# Antibody Fv design against a bacterial lipoyl-binding domain-containing protein

The target was a bacterial lipoyl-binding domain-containing protein: MPIVAETAGTLWKIIAAPGAAQARDATLVIIESMKMEIPVEAPADGYVVEYRVTEGELVEEGQVLALYIPAD

The starting Fv, numbered sequentially along each chain: VH: EVKLVESGGGLVKPGGSLKLSCAASGFTFSTSAMSWIRQTPEKRLEWVATITGSGAFTYYPDSVKGRFTISKDNARNTLYLQMSSLRSGDTALYYCTRGDNKIGAMDVWGQGTTVTVSS VL: DVLMTQTPLSLPVSLGDQASISCRSSQSLLYSNGNNMLEWYLQKPGQSPKLLIYKASNRFSGVPDRFSGSGSGTDFTLKISRVEAEDLGVYYCFQFAESPDTFGSGTKLEIK

In silico complex, binder last:
């Protein structure tokens, strides 16, 4: 499933390594926006397959950041 | 109890410098965005500076950019405002504020510290 | 810069009255996520400001339900359904949709 940016900003940090198990609500990446460091969290237990963005990239609202595989 | 206490205000001549401190307690300081807001003698509120939780990003209006530096020491739970090239228009009561990480609003304010710039 | 115009500048009331305070911005405060980046603060005499309303209409924790915020885009209203003595002070609107962040000039709520 795609992980999308809910706001425009700068992709500041990638936290979750591809393939690493993540719990629901674990931080995957952090976007700097509106003078805040906004975490983008896992929607369910699972893992990131790949990132479609790099640190320092400007991202737009609705832009796909990563592909995510939820656990059943 | 969440608490913010400002200090370091005083009387300073135009062109002078002053460093304000804000001691924070009762919350996770390292993840909290913090701001300085000032209140002029005319009771207007003005945003002065913001720093993100990690300290990686800082923001200023043009009126203070290049003269003021916001910083934070996450190990000491302390926010700073280094002010230089002070002008009479910088005379104000300076508040330290915490931004809520989810709503972005300034949900905690200190009592303020007074800076007076006068010949 | 986004200019924030508050009316009235002074609002004399009797206890128990309804009060209504207007805030108008020179640019829309509606952000791309559908939220209005507009807040209301109250500064009681001798105190620092306190948050009342965020995102134009959400009451902050502990704020009595007699306070309500409304509006979108450029026109916003704070209403107090029944004014109590503890509600007296200066009300400020605040925007952070566009840098620099800016406050309204304030509306003083006072007893007539």

All structures and binding outcomes here were computed, not measured.

## Candidate 1

VH tyrosine 59, in CDR-H2, was changed to phenylalanine. The tyrosine had hydrogen-bonded to target Glu32 and packed against target Lys35. The binder bearing this change was predicted to perform like the baseline, which was retained. Phe59 kept the Lys35 contact without the hydrogen bond, suggesting that the hydroxyl contributed little.

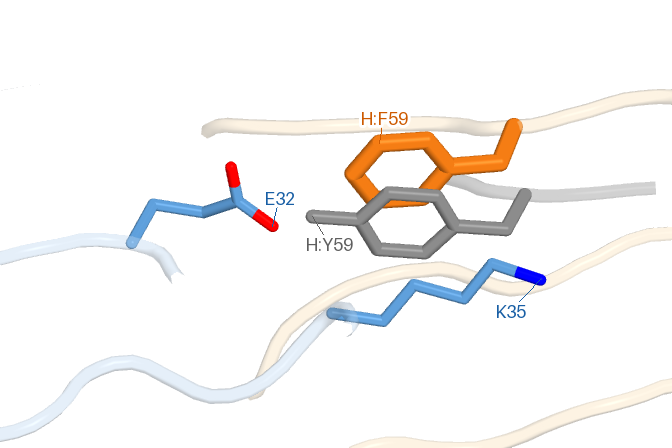
VH tyrosine 59 to phenylalanine near target Glu32 and Lys35, with the old side chain gray, the new one orange and target residues blue. In every panel, a dashed line is a polar contact in that particular model; the text counts only contacts that most of the models share.

## Candidate 2

Two CDR-H3 changes were combined: VH glycine 99 to lysine and glycine 104 to lysine. Gly99 had no stable target contact, and Gly104 only grazed target Met36. Predicted affinity rose, and this candidate became the baseline.

Both lysines packed against Met36, and Lys104 also reached target Met34 and Ile38. VL Ser99 gained a hydrogen bond to target Lys35. The lysines' hydrocarbon stems probably covered nonpolar surface that glycine could not, although their separate contributions were unresolved.

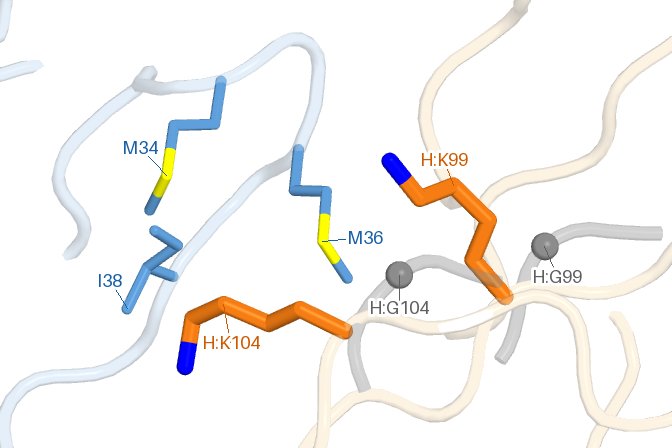
VH glycines 99 and 104 to lysine, with target Met34, Met36 and Ile38.

## Candidate 3

VL asparagine 33, in CDR-L1 and in faint contact with target Glu6 and Glu61, was changed to serine. According to the prediction, the binder now held the target better, and the change was carried forward. VL Ser33 formed a backbone hydrogen bond with Glu61, while VL Tyr31 gained a hydrogen bond to the target's own Ser33. The smaller residue may have let the loop settle closer.

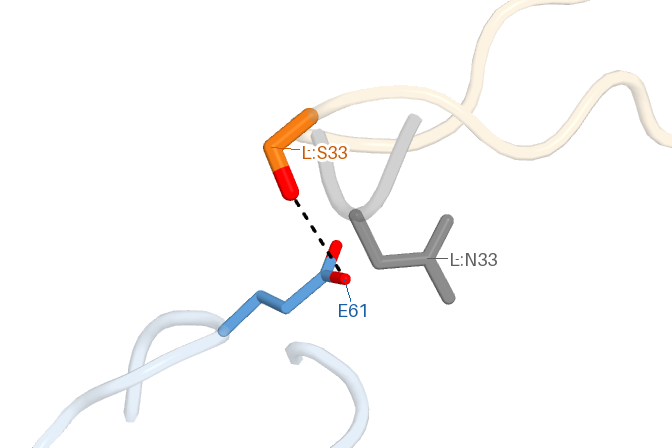
VL asparagine 33 to serine near target Glu61, with the old binder laid onto the new pose.

## Candidate 4

VH aspartate 100 to glutamate, in CDR-H3, accompanied VL phenylalanine 96 to tryptophan, in CDR-L3. Asp100 had brushed target Met36, and Phe96 had packed against target Met34. Modelled affinity appeared lower than that of the baseline, so neither change was kept.

Glu100 remained marginal and Trp96 still touched Met34, but VL Met37 lost its contact with that residue. The larger ring may have crowded its neighbor, though the glutamate could also have contributed.

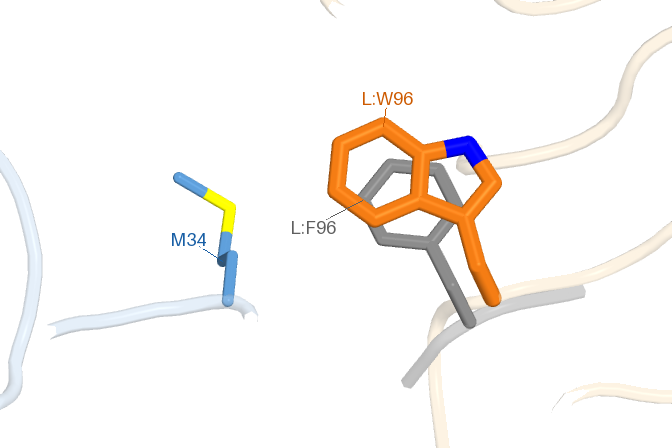
VL phenylalanine 96 to tryptophan, with target Met34.

## Candidate 5

In CDR-H3, VH aspartate 100 was changed to asparagine and asparagine 101 to leucine. Asp100 had lain at the edge of target Met36, while Asn101 had packed against it. The binder bearing both changes was predicted to outperform the baseline and replaced it.

Both positions kept their contacts, and VH Lys104 lost target Ile38, so contacts alone did not explain the gain. Leucine may have suited the methionine better, or removing a negative charge may have helped against this acidic target.

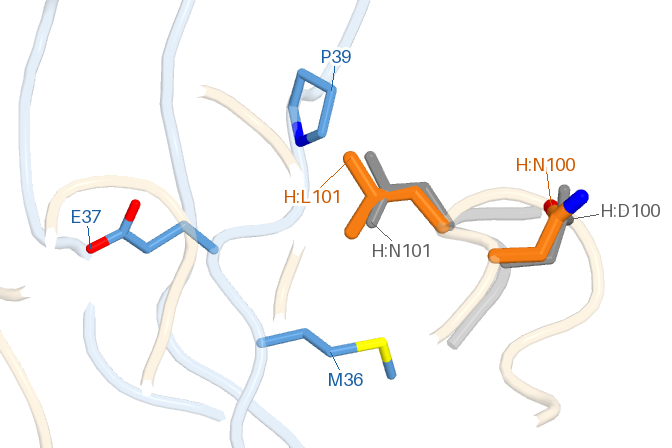
VH aspartate 100 to asparagine and asparagine 101 to leucine, with target Met36, Glu37 and Pro39.

## Candidate 6

VH threonine 52, in CDR-H2, was changed to histidine. The threonine had packed against target Met36 and Glu37 and hydrogen-bonded to the latter. Computed affinity fell sharply, and the change was rejected. No reliable binding arrangement emerged, possibly because the imidazole ring was too bulky for this site.

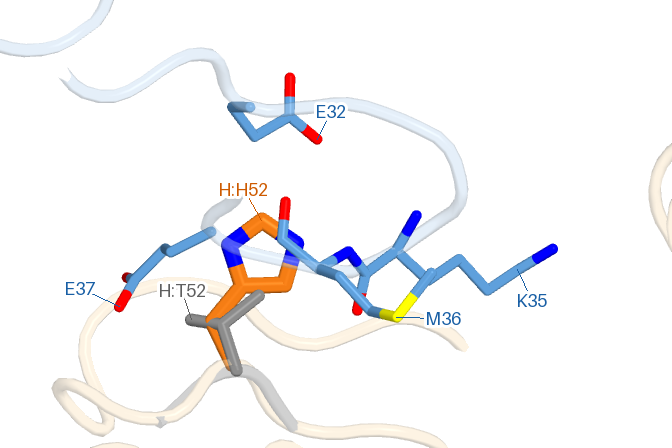
VH threonine 52 to histidine, laid onto the earlier design's pose, with target Glu32, Lys35, Met36 and Glu37.

## Candidate 7

VH threonine 52 to serine was paired with VH serine 54 to arginine. Both original CDR-H2 residues had hydrogen-bonded to target Glu37, with Thr52 also touching target Met36 and Ser54 touching target Trp12. According to the prediction, the pair made the binder far worse at holding the target, and the baseline stood.

Ser52 still bonded to Glu37 but lost Met36. Arg54 kept Trp12 and the backbone hydrogen bond with Glu37, but lost the side-chain bond and formed no salt bridge. Either loss could have mattered.

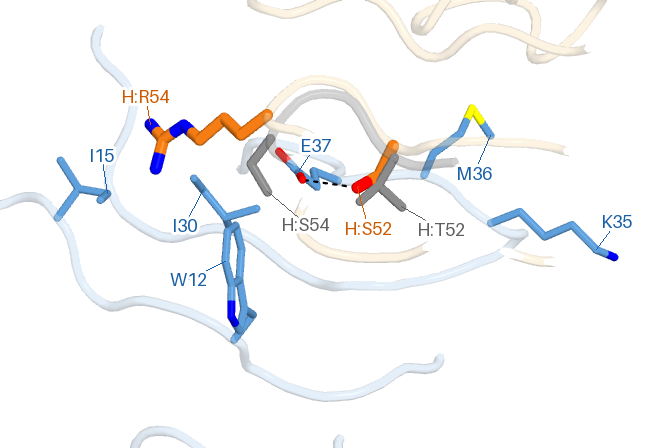
VH threonine 52 to serine and serine 54 to arginine, with target Trp12, Ile15, Ile30, Lys35, Met36 and Glu37.

## Candidate 8

VH alanine 33 to phenylalanine, in CDR-H1, was combined with VL serine 33 to lysine. The alanine had lightly touched target Lys35 and Met36, and the serine had hydrogen-bonded to target Glu61. Predicted affinity appeared far below that of the baseline, and both changes were discarded. The complex could not be modelled with confidence; either larger side chain might have obstructed close approach.

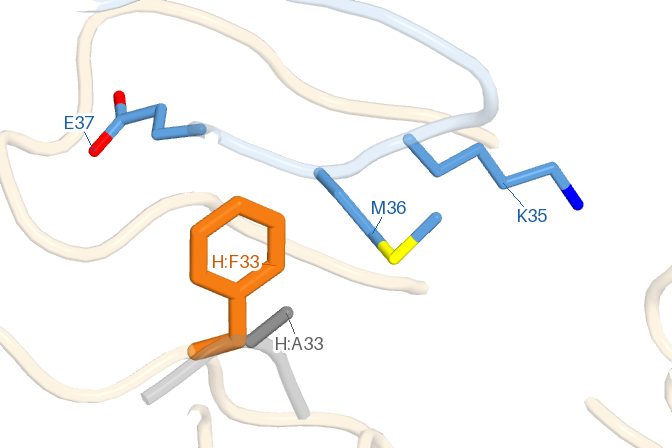
VH alanine 33 to phenylalanine, with target Lys35, Met36 and Glu37.

## Candidate 9

VL aspartate 101, which formed a salt bridge from CDR-L3 to target Lys35, was changed to asparagine. The binder bearing this change was predicted to underperform the baseline and was set aside. Asn101 still hydrogen-bonded to Lys35, and some packing was gained elsewhere. Because the two side chains are similar in size, the loss pointed to the value of the negative charge.

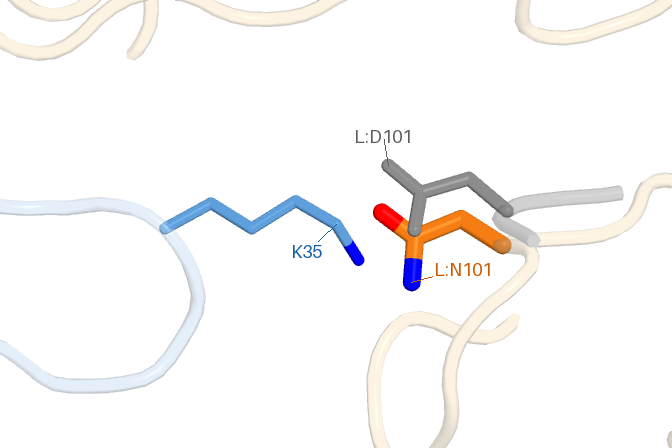
VL aspartate 101 to asparagine, with target Lys35.

## Candidate 10

VH phenylalanine 57 to histidine, in CDR-H2, accompanied VL phenylalanine 96 to leucine. Phe57 had packed against target Trp12 and Glu32, while Phe96 only skimmed target Met34 in this baseline. Computed affinity declined, and neither change was adopted.

His57 kept its packing partners and added hydrogen bonds to target Glu32 and Glu37, whereas Leu96 made no lasting target contact. The new bonds may not have repaid the cost of shedding water, or the missing ring at VL 96 may have been responsible.

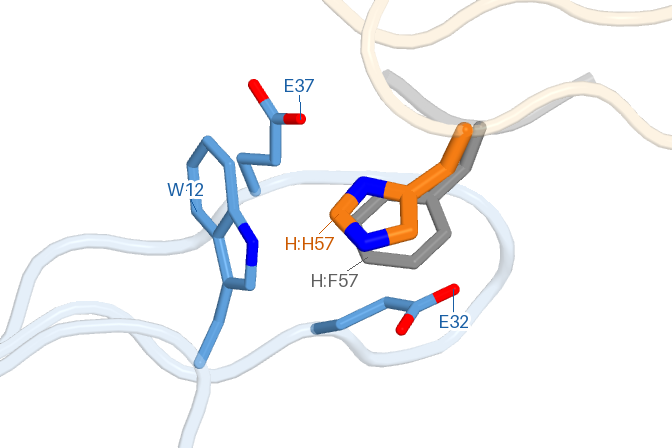
VH phenylalanine 57 to histidine, with target Trp12, Glu32 and Glu37.

## Candidate 11

VH serine 54 to arginine was combined with VH tyrosine 59 to tryptophan. Ser54 had engaged target Trp12 and Glu37, and Tyr59 target Glu32 and Lys35. According to the prediction, this binder held the target much less well, so the baseline remained.

Arg54 again lacked serine's side-chain bond to Glu37, and Trp59 touched Glu32 and Lys35 without hydrogen bonding. VL Ser33 and VL Ser99 lost hydrogen bonds to target Glu61 and Lys35, respectively, suggesting that the added bulk shifted the interface. Arg54 was shared with candidate 7 but was never tested alone.

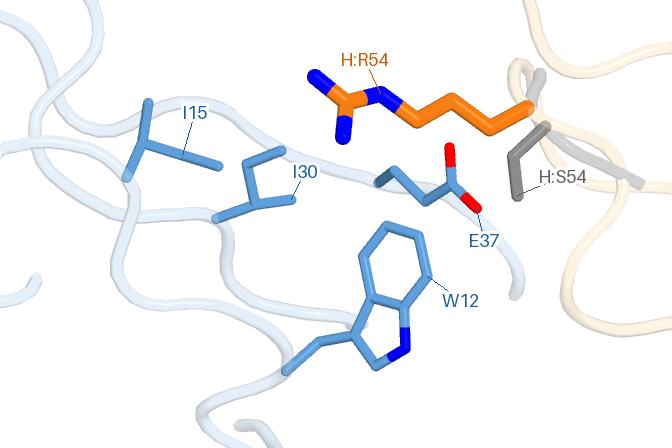
VH serine 54 to arginine, with target Trp12, Ile15, Ile30 and Glu37.

## Candidate 12

VH threonine 52, which contacted target Met36 and hydrogen-bonded to target Glu37, was changed to valine. Modelled affinity appeared lower than that of the baseline, and threonine was retained. Valine, similar in shape, packed against both residues but could not form the hydrogen bond. The hydroxyl therefore seemed useful, although candidate 7 showed that keeping it did not ensure a good outcome.

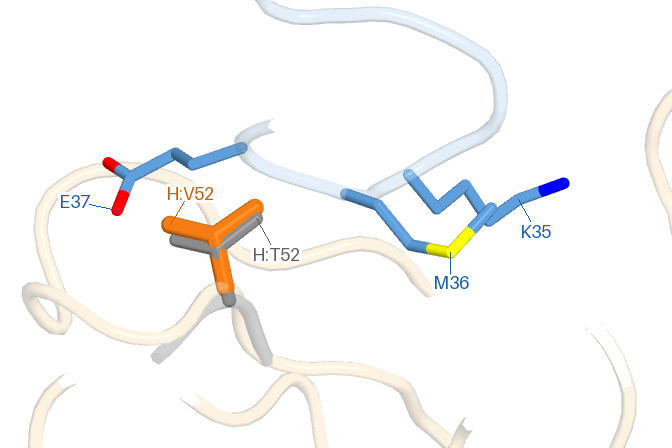
VH threonine 52 to valine, with target Lys35, Met36 and Glu37.

## Candidate 13

VH tyrosine 59 to aspartate was paired with VH lysine 99 to tyrosine. Tyr59 had contacted target Glu32 and Lys35, and Lys99 had rested against target Met36. The binder bearing these changes was predicted to fall far short of the baseline and was dropped. No dependable model of the complex resulted. Asp59 might have repelled Glu32, or the rigid Tyr99 might have fitted poorly beside Met36.

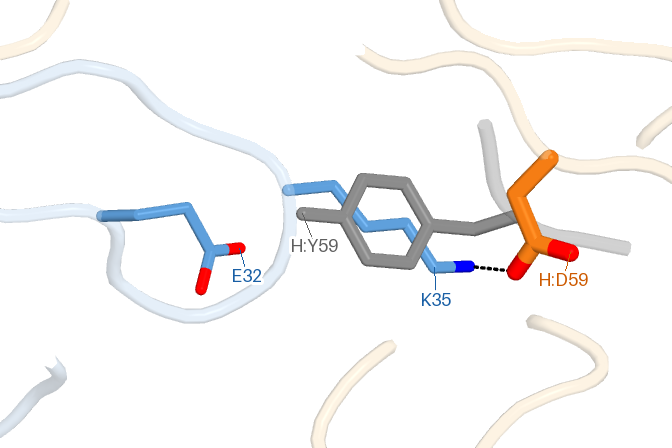
VH tyrosine 59 to aspartate, with target Glu32 and Lys35.

## Candidate 14

VH threonine 50, a CDR-H2 residue packed against target Lys35, was changed to glycine. Computed affinity dropped steeply, leaving the baseline in place. Gly50 made no persistent target contact, VH Lys104 and VL Met37 both lost target Met34, and VL Ser33 lost a hydrogen bond to target Glu61. Thr50 thus probably helped to seat the whole target loop containing Met34 and Lys35.

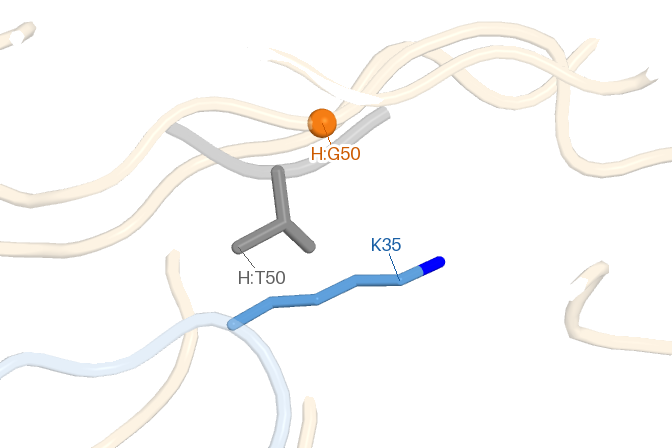
VH threonine 50 to glycine, with target Lys35.

## Candidate 15

VH lysine 104, which lay against target Met34 and Met36, was changed to phenylalanine. According to the prediction, the binder was about as good at holding the target as before, and lysine stayed. Phe104 touched both methionines and target Ile38, while VH Lys102 gained a salt bridge to target Glu41. Position 104 appeared to accept either long or aromatic side chains, without requiring a charge.

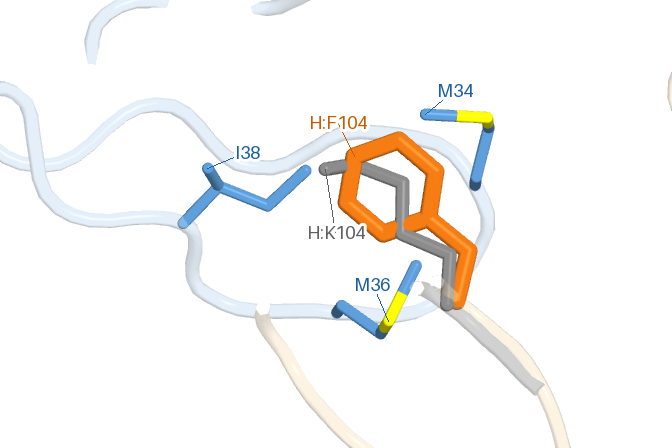
VH lysine 104 to phenylalanine, with target Met34, Met36 and Ile38.

## Candidate 16

VH alanine 33 to glutamine was combined with VH lysine 104 to proline. Ala33 had grazed target Lys35 and Met36, and Lys104 had covered target Met34 and Met36. Predicted affinity appeared far lower than that of the baseline, and the pair was rejected.

Gln33 hydrogen-bonded to the Lys35 backbone and packed against Met36, but VH Thr52 lost Met36 and Pro104 did not reach Met34. Crowding by glutamine or distortion of CDR-H3 by proline could have outweighed the new contacts.

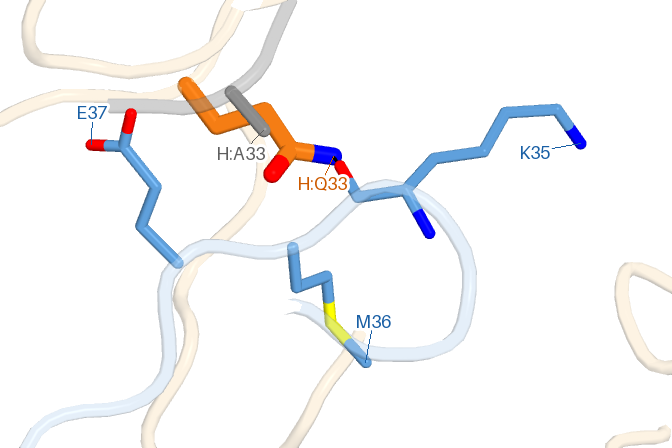
VH alanine 33 to glutamine, with target Lys35, Met36 and Glu37.

## The resulting design

Candidate 5 was the best overall, carrying VH Lys99, Asn100, Leu101 and Lys104 with VL Ser33. It was predicted to bind far better than the starting Fv, with moderate confidence in its modelled interface.

Its sequence was: VH: EVKLVESGGGLVKPGGSLKLSCAASGFTFSTSAMSWIRQTPEKRLEWVATITGSGAFTYYPDSVKGRFTISKDNARNTLYLQMSSLRSGDTALYYCTRKNLKIKAMDVWGQGTTVTVSS VL: DVLMTQTPLSLPVSLGDQASISCRSSQSLLYSSGNNMLEWYLQKPGQSPKLLIYKASNRFSGVPDRFSGSGSGTDFTLKISRVEAEDLGVYYCFQFAESPDTFGSGTKLEIK

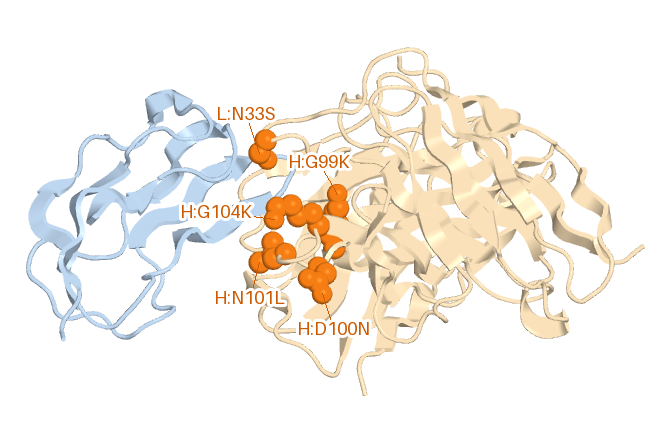
The final complex, with the target pale blue, the binder pale orange and side chains differing from the start as orange spheres.

## What the predictions favored

The interface centered on target residues Met34 to Glu37. For Lys35, the predictions favored a negative partner at VL Asp101 and packing from VH Thr50, alongside VH Trp47 and an aromatic tyrosine or phenylalanine at VH 59. For the two methionines, they favored substantial hydrocarbon surface from VH 99, 101 and 104, supported by VL Tyr31 and Met37.

Small hydroxyl-bearing residues suited the target's glutamates: VH Thr52 and Ser54 at Glu37, and VL Ser33 at Glu61. VH Ala56 and Phe57 covered target Trp12.

The predictions argued against neutralizing VL Asp101, removing the side chain of VH Thr50, or replacing VH Thr52 with histidine or valine. Larger residues at VH 33 and 54 and replacements of VL Phe96 also fared poorly, although these were tested only in pairs. Additional contacts did not by themselves ensure better predicted binding.